# Reading the interface between a minibinder and an AAA domain protein

The target is an AAA domain-containing protein from Alicyclobacillus, possibly a single domain of it. Its site spans a helix, several strands and neighboring loops. The binder has 84 residues and three helices. All structures and binding effects described here are computed, and none has been measured.

Target sequence: MKRILMFSASGGVGRTTTTYAIARMLANWGRRVLVIDVDLDSPGSTTAFVEPDKLPRYGVVDWLVDQPAEIEMDMVASPAWTAKLPGKIDVVPAYGHKTQDYLTKLMRVHANEAWADRFADLASRLEAAICPDVTLIDGPSGLWGASLVPSLDATVWMF

Starting binder: MTKKEKLFDEGLEILVEMSALNSDSAKDFIPKLKAIRLGKEPKKIKALKPDPEAAPKLRKNEKEYMRLEAKLEKKLDEFDALNQ

Co-folded model of the target and the binder:
């Protein structure tokens, strides 16, 4: 099982498009792919993979603040369009349909010096529950994204 | 080469062409994705300097990027169709 952080110094570099294409190609190959959108300032993978009316209850921002207990049922979407693929794509969005006060939660995440370690704990819990062949993490750009590197023990894809 | 391998490789080639519009490291994707395809661990990447010019390059090349993105989507649709 492999963990990959998609990282860039700035936004607008095609990180979400690349994440989407890689996930779809690997799932067509028969691989189980977990996508986690932690680009909380500008969540692209959430909208690329998951229709708004199919969002799970909660997302990454909610975990980093509230740590809901039922991560498999509360945070994971398996979009219907992926059901035809020989592999699988599971998506953990940045937010869910019950996410409230997003900007306040985002500010609380940024104020927490341990946020990257909390996210790494979430990623490990999801991987244990889902058992993917590969995890693709669509990370924030810049310094926030760089702070994930020591916590995640991931292969980093630099843009 | 199997049809599946061909479609994967063609999708990779399009993705590399798109990424090359904004990144000098686009070719690094090929061996890493092929390793993941085979269930192998790509080597851990040491810290690399990000390309601060990636976003400006993409904005300059937006039309070609969008053309290639459409081409990639058609290839992915073809891959989906193979598996149905």
């Amino acid at each position: 099982m492999k963990r990959i952080l998609m990282f860039s110094a700035s936004g607008g570099v095609g990180r979400t498009t690349t994440t989407y294409a890689i996930a779809r190609m690997l799932a067509n190959w028969g691989r189980r792919v977990l996508v986690i959108d932690v680009d909380l300032d500008s969540p692209g993978s959430t909208t690329a993979f998951v229709e708004p009316d199919k969002l799970p209850r909660y997302g990454v921002v909610d975990w980093l603040v509230d740590q809901p207990a039922e991560i498999e049922m509360d945070m994971v979407a398996s979009p219907a369009w992926t059901a035809k693929l020989p592999g699988k794509i599971d998506v953990v969005p940045a937010y869910g349909h019950k996410t409230q006060d997003y900007l306040t939660k985002l500010m609380r995440v940024h104020a927490n010096e341990a946020w990257a370690d909390r996210f790494a704990d979430l990623a490990s819990r999801l991987e244990a529950a889902i058992c993917p062949d590969v995890t693709l993490i669509d990370g924030p750009s810049g310094l926030w994204g760089a702070s994930l590197v020591p916590s995640l023990d991931a292969t980093v894809w630099m843009f | 080469m199997t049809k599946k391998e061909k479609l994967f490789d063609e999708g990779l080639e399009i993705l590399v062409e798109m990424s090359a519009l904004n990144s000098d490291s686009a070719k690094d994707f090929i061996p890493k994705l092929k390793a993941i395809r085979l269930g192998k661990e790509p080597k851990k990447i040491k810290a690399l300097k990000p390309d601060p010019e990636a976003a400006p390059k993409l904005r300059k090349n937006e039309k070609e990027y969008m053309r290639l993105e459409a081409k990639l989507e058609k290839k992915l649709d073809e891959f989906d169709a193979l598996n149905q």

Each mutant is made from the working design, the best so far, and compared with it. Mutations are always in the binder.

## The target's helix and nearby strands

Asp80→Asn alters a helix 3 residue that forms a salt bridge with target Arg24 and hydrogen bonds with Asn28. The mutation is predicted to be severely damaging. No reliable bound arrangement emerges. Asparagine is similar in size but neutral, so the negative charge probably matters.

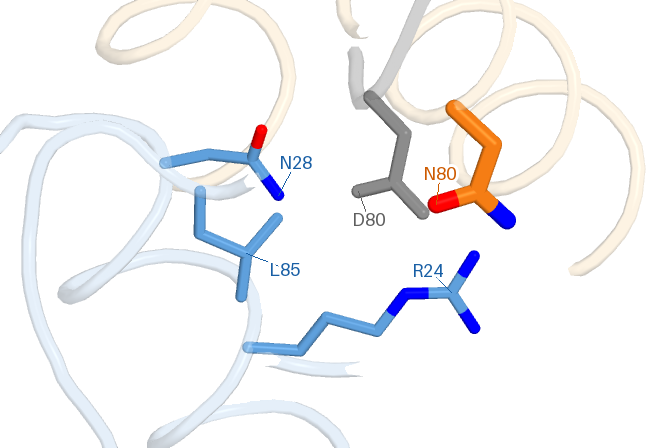
Asp80→Asn, overlaid on the earlier pose, near target Arg24, Asn28 and Leu85, with the old side chain gray, the new orange and target residues blue. In every panel, a dashed line is a polar contact in that particular model; a bond that most other predictions lack is treated as absent in the text.

Phe8→Asn replaces a helix 1 ring that rests against target Met25, Leu26 and Trp29. Here the prediction is heavy damage. The complex has no dependable pose, likely because a small polar amide cannot cover this hydrophobic patch.

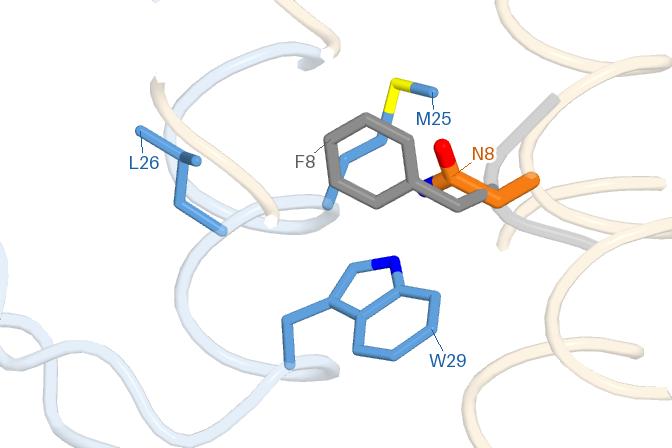
Phe8→Asn beside target Met25, Leu26 and Trp29.

In helix 2, Lys32→Tyr changes a residue lying against target Trp157. It is predicted to be highly advantageous and enters the working design. The tyrosine packs against target Ile4 and Thr155 and hydrogen bonds to Thr155. A ring with a polar tip seems to suit this partly hydrophobic strand surface, although binder Lys44 loses its salt bridge to target Asp153.

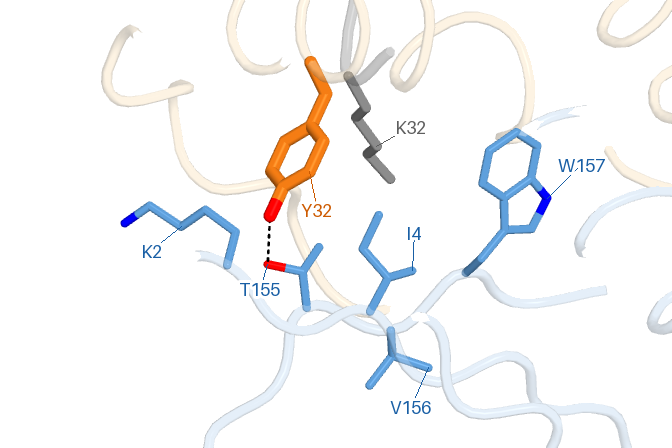
Lys32→Tyr with target Lys2, Ile4, Thr155, Val156 and Trp157.

Phe79→Leu concerns a helix 3 residue touching target Met25, Asn28 and Trp29. A plainly damaging effect is predicted. Leucine keeps Met25 and Asn28 but misses Trp29, and binder Ile36 and Arg37 lose backbone hydrogen bonds nearby. The ring's reach probably helps seat this region.

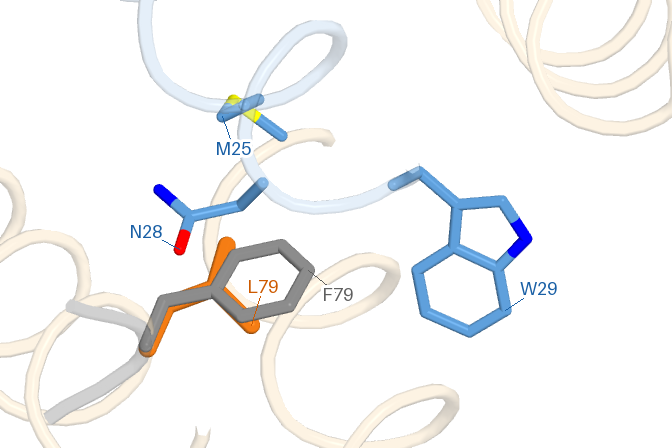
Phe79→Leu near target Met25, Asn28 and Trp29.

## Around the glycine-rich loop

Asp51→Glu lengthens a loop residue that only grazes target Ala9 and Phe159. This is predicted to be very damaging. Glutamate makes no lasting contact, and binder Asn22, Pro50 and Leu58 lose contacts with target Ala9 or Val13. The shorter aspartate may help shape the binder's loop.

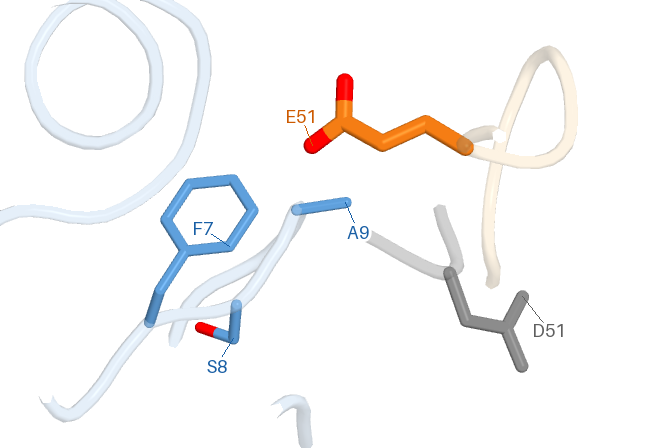
Asp51→Glu near target Phe7, Ser8 and Ala9, with the old binder overlaid on the new pose.

Leu72→Arg, in helix 3, replaces a side chain that brushes target Ala21. The mutation is predicted to be tolerated, without gain, and is not kept. Arginine hydrogen bonds to target Thr17 and packs against Ala21, but binder Leu15 exchanges Thr18, Ala21 and Ile22 for Met25. Gains and losses may cancel.

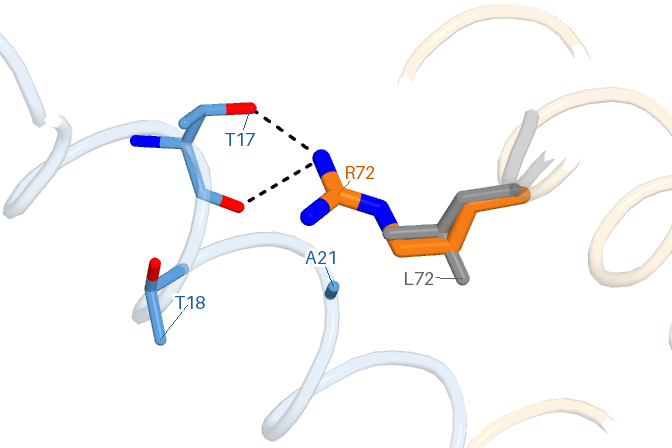
Leu72→Arg with target Thr17, Thr18 and Ala21.

## Helix 2 and its partners

Arg37→Phe changes a residue that leans on target Trp29 and makes backbone hydrogen bonds with Trp29 and Arg31. The computed outcome is severely damaging. Phenylalanine packs against Leu26 and Trp29, but the bond to Trp29 disappears, and binder Ile36 loses target Leu26 and Val134. The rigid ring may crowd out its neighbor.

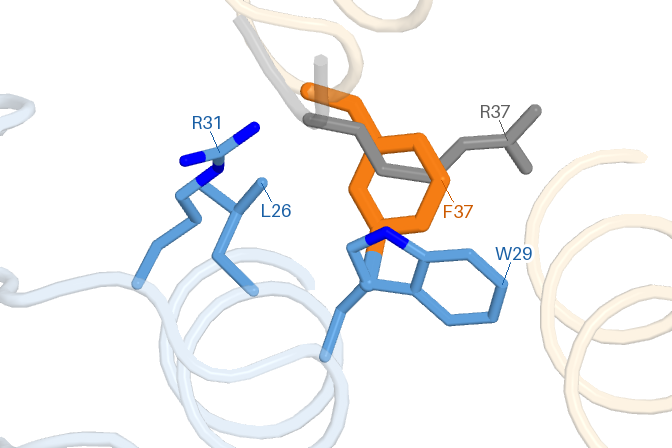
Arg37→Phe beside target Leu26, Trp29 and Arg31.

Phe29→His swaps the ring that covers target Ile4, Thr155 and Trp157. Histidine is predicted to be highly damaging. It keeps Trp157 and hydrogen bonds to the Val156 backbone, but gives up Ile4 and Thr155. A polar bond apparently cannot replace broad hydrophobic packing here.

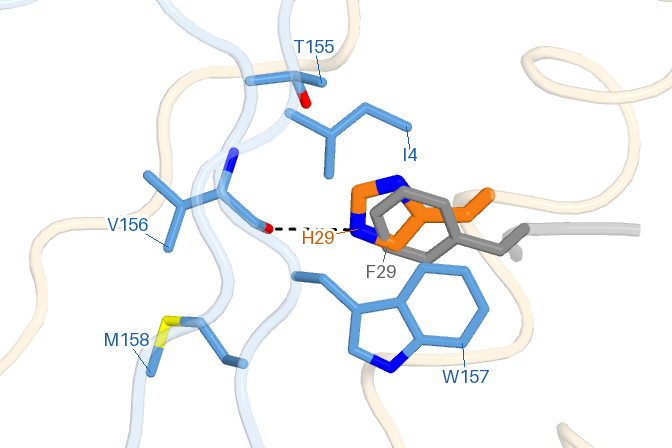
Phe29→His with target Ile4, Thr155, Val156, Trp157 and Met158.

Leu38→Gln affects a residue in marginal contact with target Arg31. It is predicted to be neutral, and the working design stays unchanged. Glutamine only skims Trp29 and Arg31, suggesting a peripheral position.

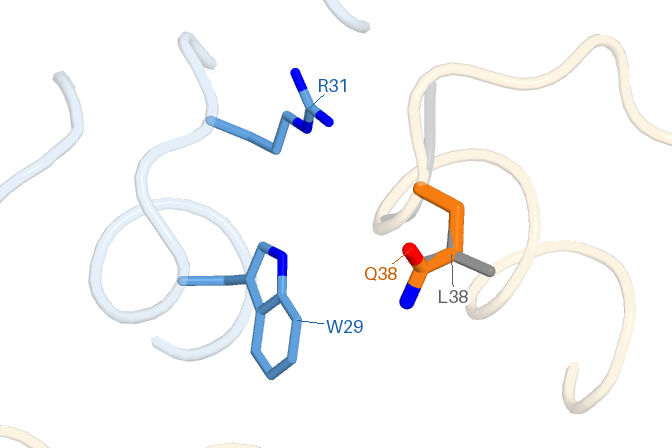
Leu38→Gln near target Trp29 and Arg31.

Arg37→Met revisits the arginine that packs on target Trp29 and bonds through the backbone with Trp29 and Arg31. The prediction is plainly damaging, though less so than for phenylalanine. Methionine preserves these contacts, while binder Phe79 loses target Trp29 and binder Ser23 loses Met158. Both replacements remove a positive charge, which may matter, but the local contacts do not explain this result.

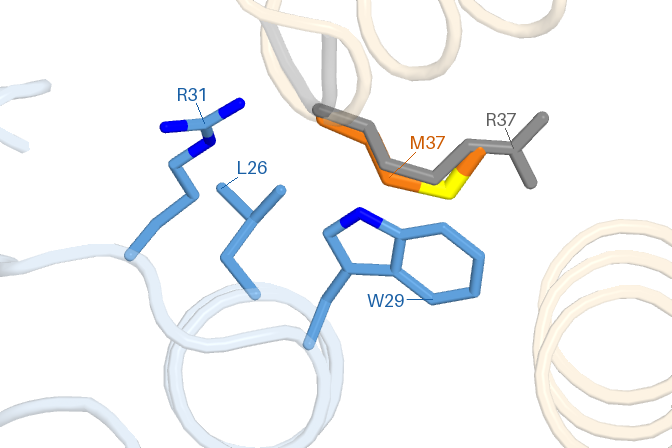
Arg37→Met beside target Leu26, Trp29 and Arg31.

## The face bearing Arg24 and Met25

Asp80→Glu lengthens the acid that pairs with target Arg24 and hydrogen bonds to Asn28. The mutation is predicted to be clearly advantageous and is carried forward alongside Tyr32. Glutamate retains the salt bridge and the backbone bond to Asn28, loses the other Asn28 bond, and reaches target Leu85. Together with the asparagine mutant, this suggests that charge is needed and extra length helps.

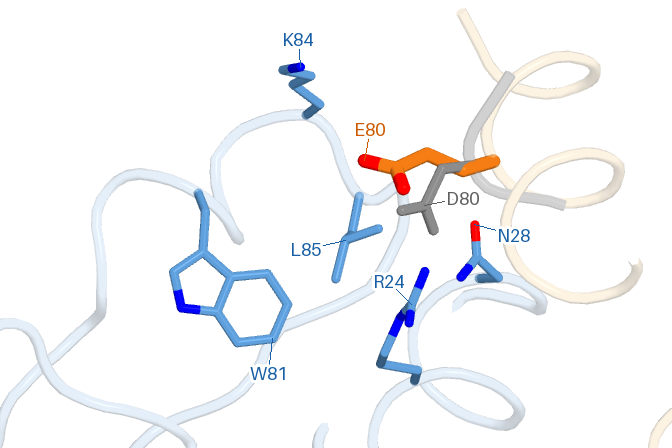
Asp80→Glu with target Arg24, Asn28, Trp81, Lys84 and Leu85.

Gly11→Ile adds a branched side chain where helix 1 scarcely meets target Met25. Severe damage is predicted. Isoleucine does pack against Met25, yet binder Asn22, Ser25 and Ile36 lose hydrogen bonds to the target. The added bulk probably shifts the binder's seating.

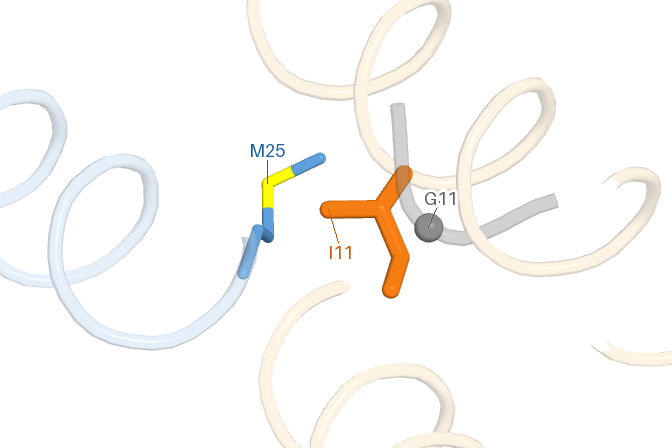
Gly11→Ile beside target Met25.

## Near Met158 and Val13

Leu48→Phe enlarges a loop residue in light contact with target Met158. It is predicted to be plainly damaging. The ring packs against Met158, but binder Ser19 loses target Trp157 and binder Ser25 loses its bond to Met158. One improved contact seems to come at the expense of those around it.

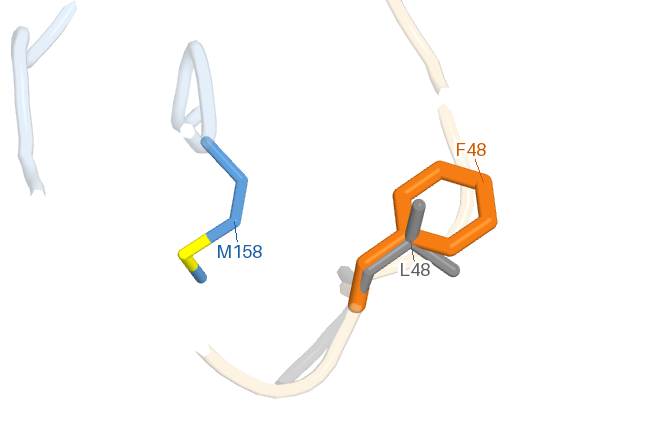
Leu48→Phe beside target Met158.

Leu58→Phe changes the helix 3 residue resting on target Val13. A clearly damaging result is predicted. Phenylalanine touches both Gly12 and Val13, while binder Pro50 loses target Ala9, and binder Ser19 and Ala26 lose contacts with Trp157. The ring may be too large to sit here without moving the binder.

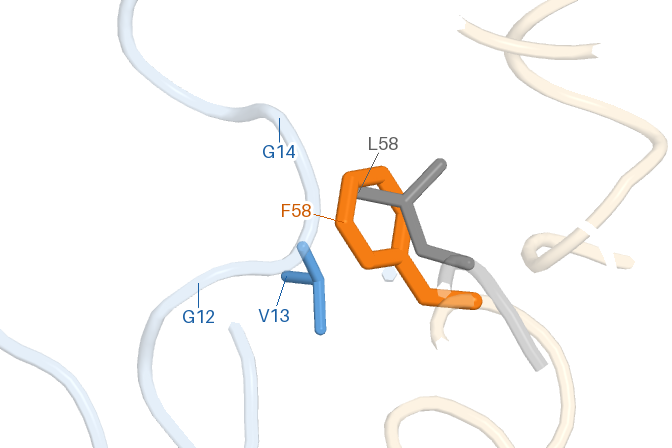
Leu58→Phe with target Gly12, Val13 and Gly14.

Ser25→Gly removes a helix 2 side chain that hydrogen bonds to the backbone of target Met158. The mutation is predicted to be tolerated, with no real change, and is not adopted. Glycine has no persistent contact, and some nearby packing on target Trp157 and Phe159 also goes. The serine's bond appears dispensable, so its loss alone is unlikely to explain the Ile11 and Phe48 outcomes.

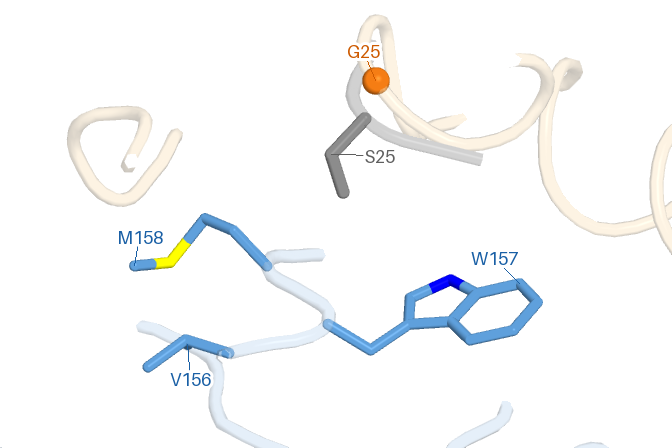
Ser25→Gly near target Val156, Trp157 and Met158.

## Contacts from helices 1 and 3

Phe8→Glu puts an acid in place of the ring against target Met25, Leu26 and Trp29. This is predicted to be severely damaging. Only its Trp29 contact survives, and binder Lys4 and Glu5 leave that tryptophan. As with asparagine, a polar group seems a poor match for the hydrophobic patch.

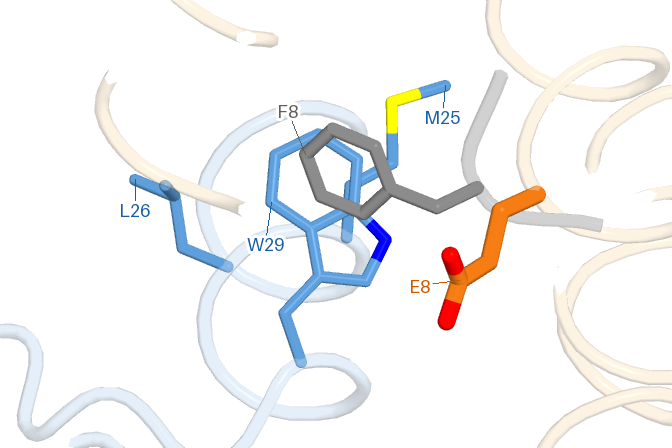
Phe8→Glu beside target Met25, Leu26 and Trp29.

Ala55→Asn enlarges a helix 3 residue that skims the target loop from Ser10 to Val13. The prediction is strongly damaging. Asparagine holds no steady contact, and binder Ser19, Ser25 and Ala26 lose contacts with target Trp157 or Met158. There may be room only for a small side chain when the binder sits close to this loop.

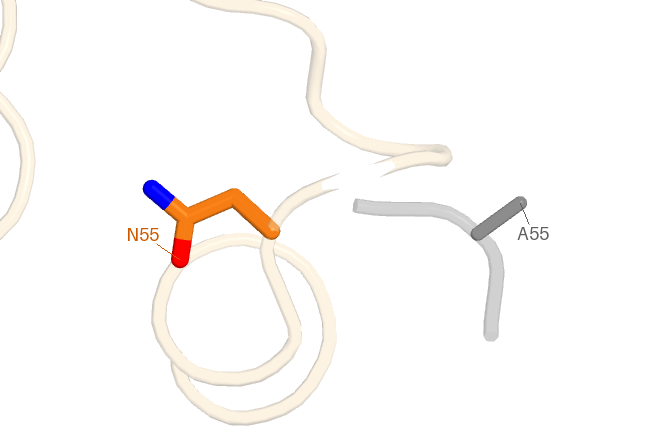
Ala55→Asn, with the old binder overlaid on the new pose and no target residue near enough to draw.

## What the target wants

The best design carries Lys32→Tyr and Asp80→Glu. Its modelled interface is confident, and it is predicted to bind far better than the starting binder.

Final binder: MTKKEKLFDEGLEILVEMSALNSDSAKDFIPYLKAIRLGKEPKKIKALKPDPEAAPKLRKNEKEYMRLEAKLEKKLDEFEALNQ

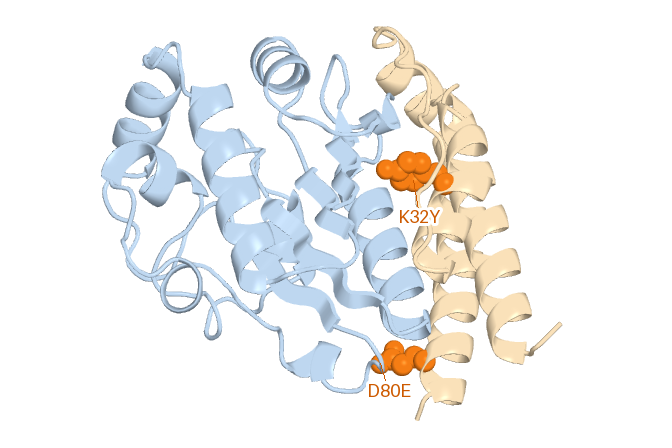
The final complex, with the target pale blue, the binder pale orange and the mutated side chains as orange spheres.

The predictions favor aromatic cover on two target surfaces. Around target Met25, Leu26 and Trp29, binder Phe8 and Phe79 supply it. On the strands bearing target Ile4, Thr155 and Trp157, binder Phe29 provides hydrophobic packing and Tyr32 adds a ring with a hydrogen-bonding tip. Facing target Arg24, binder position 80 favors an acid, preferably glutamate. Beside target Trp29, binder Arg37 fares better than either hydrophobic replacement.

Binder positions 25, 38 and 72 accept the substitutions tried, with no predicted gain. The predictions argue against polar residues at 8 and 29, a neutral amide at 80, a smaller side chain at 79, and added bulk at Gly11, Leu48, Asp51, Ala55 and Leu58. On this target, they favor a new contact when the surrounding interface largely stays in place.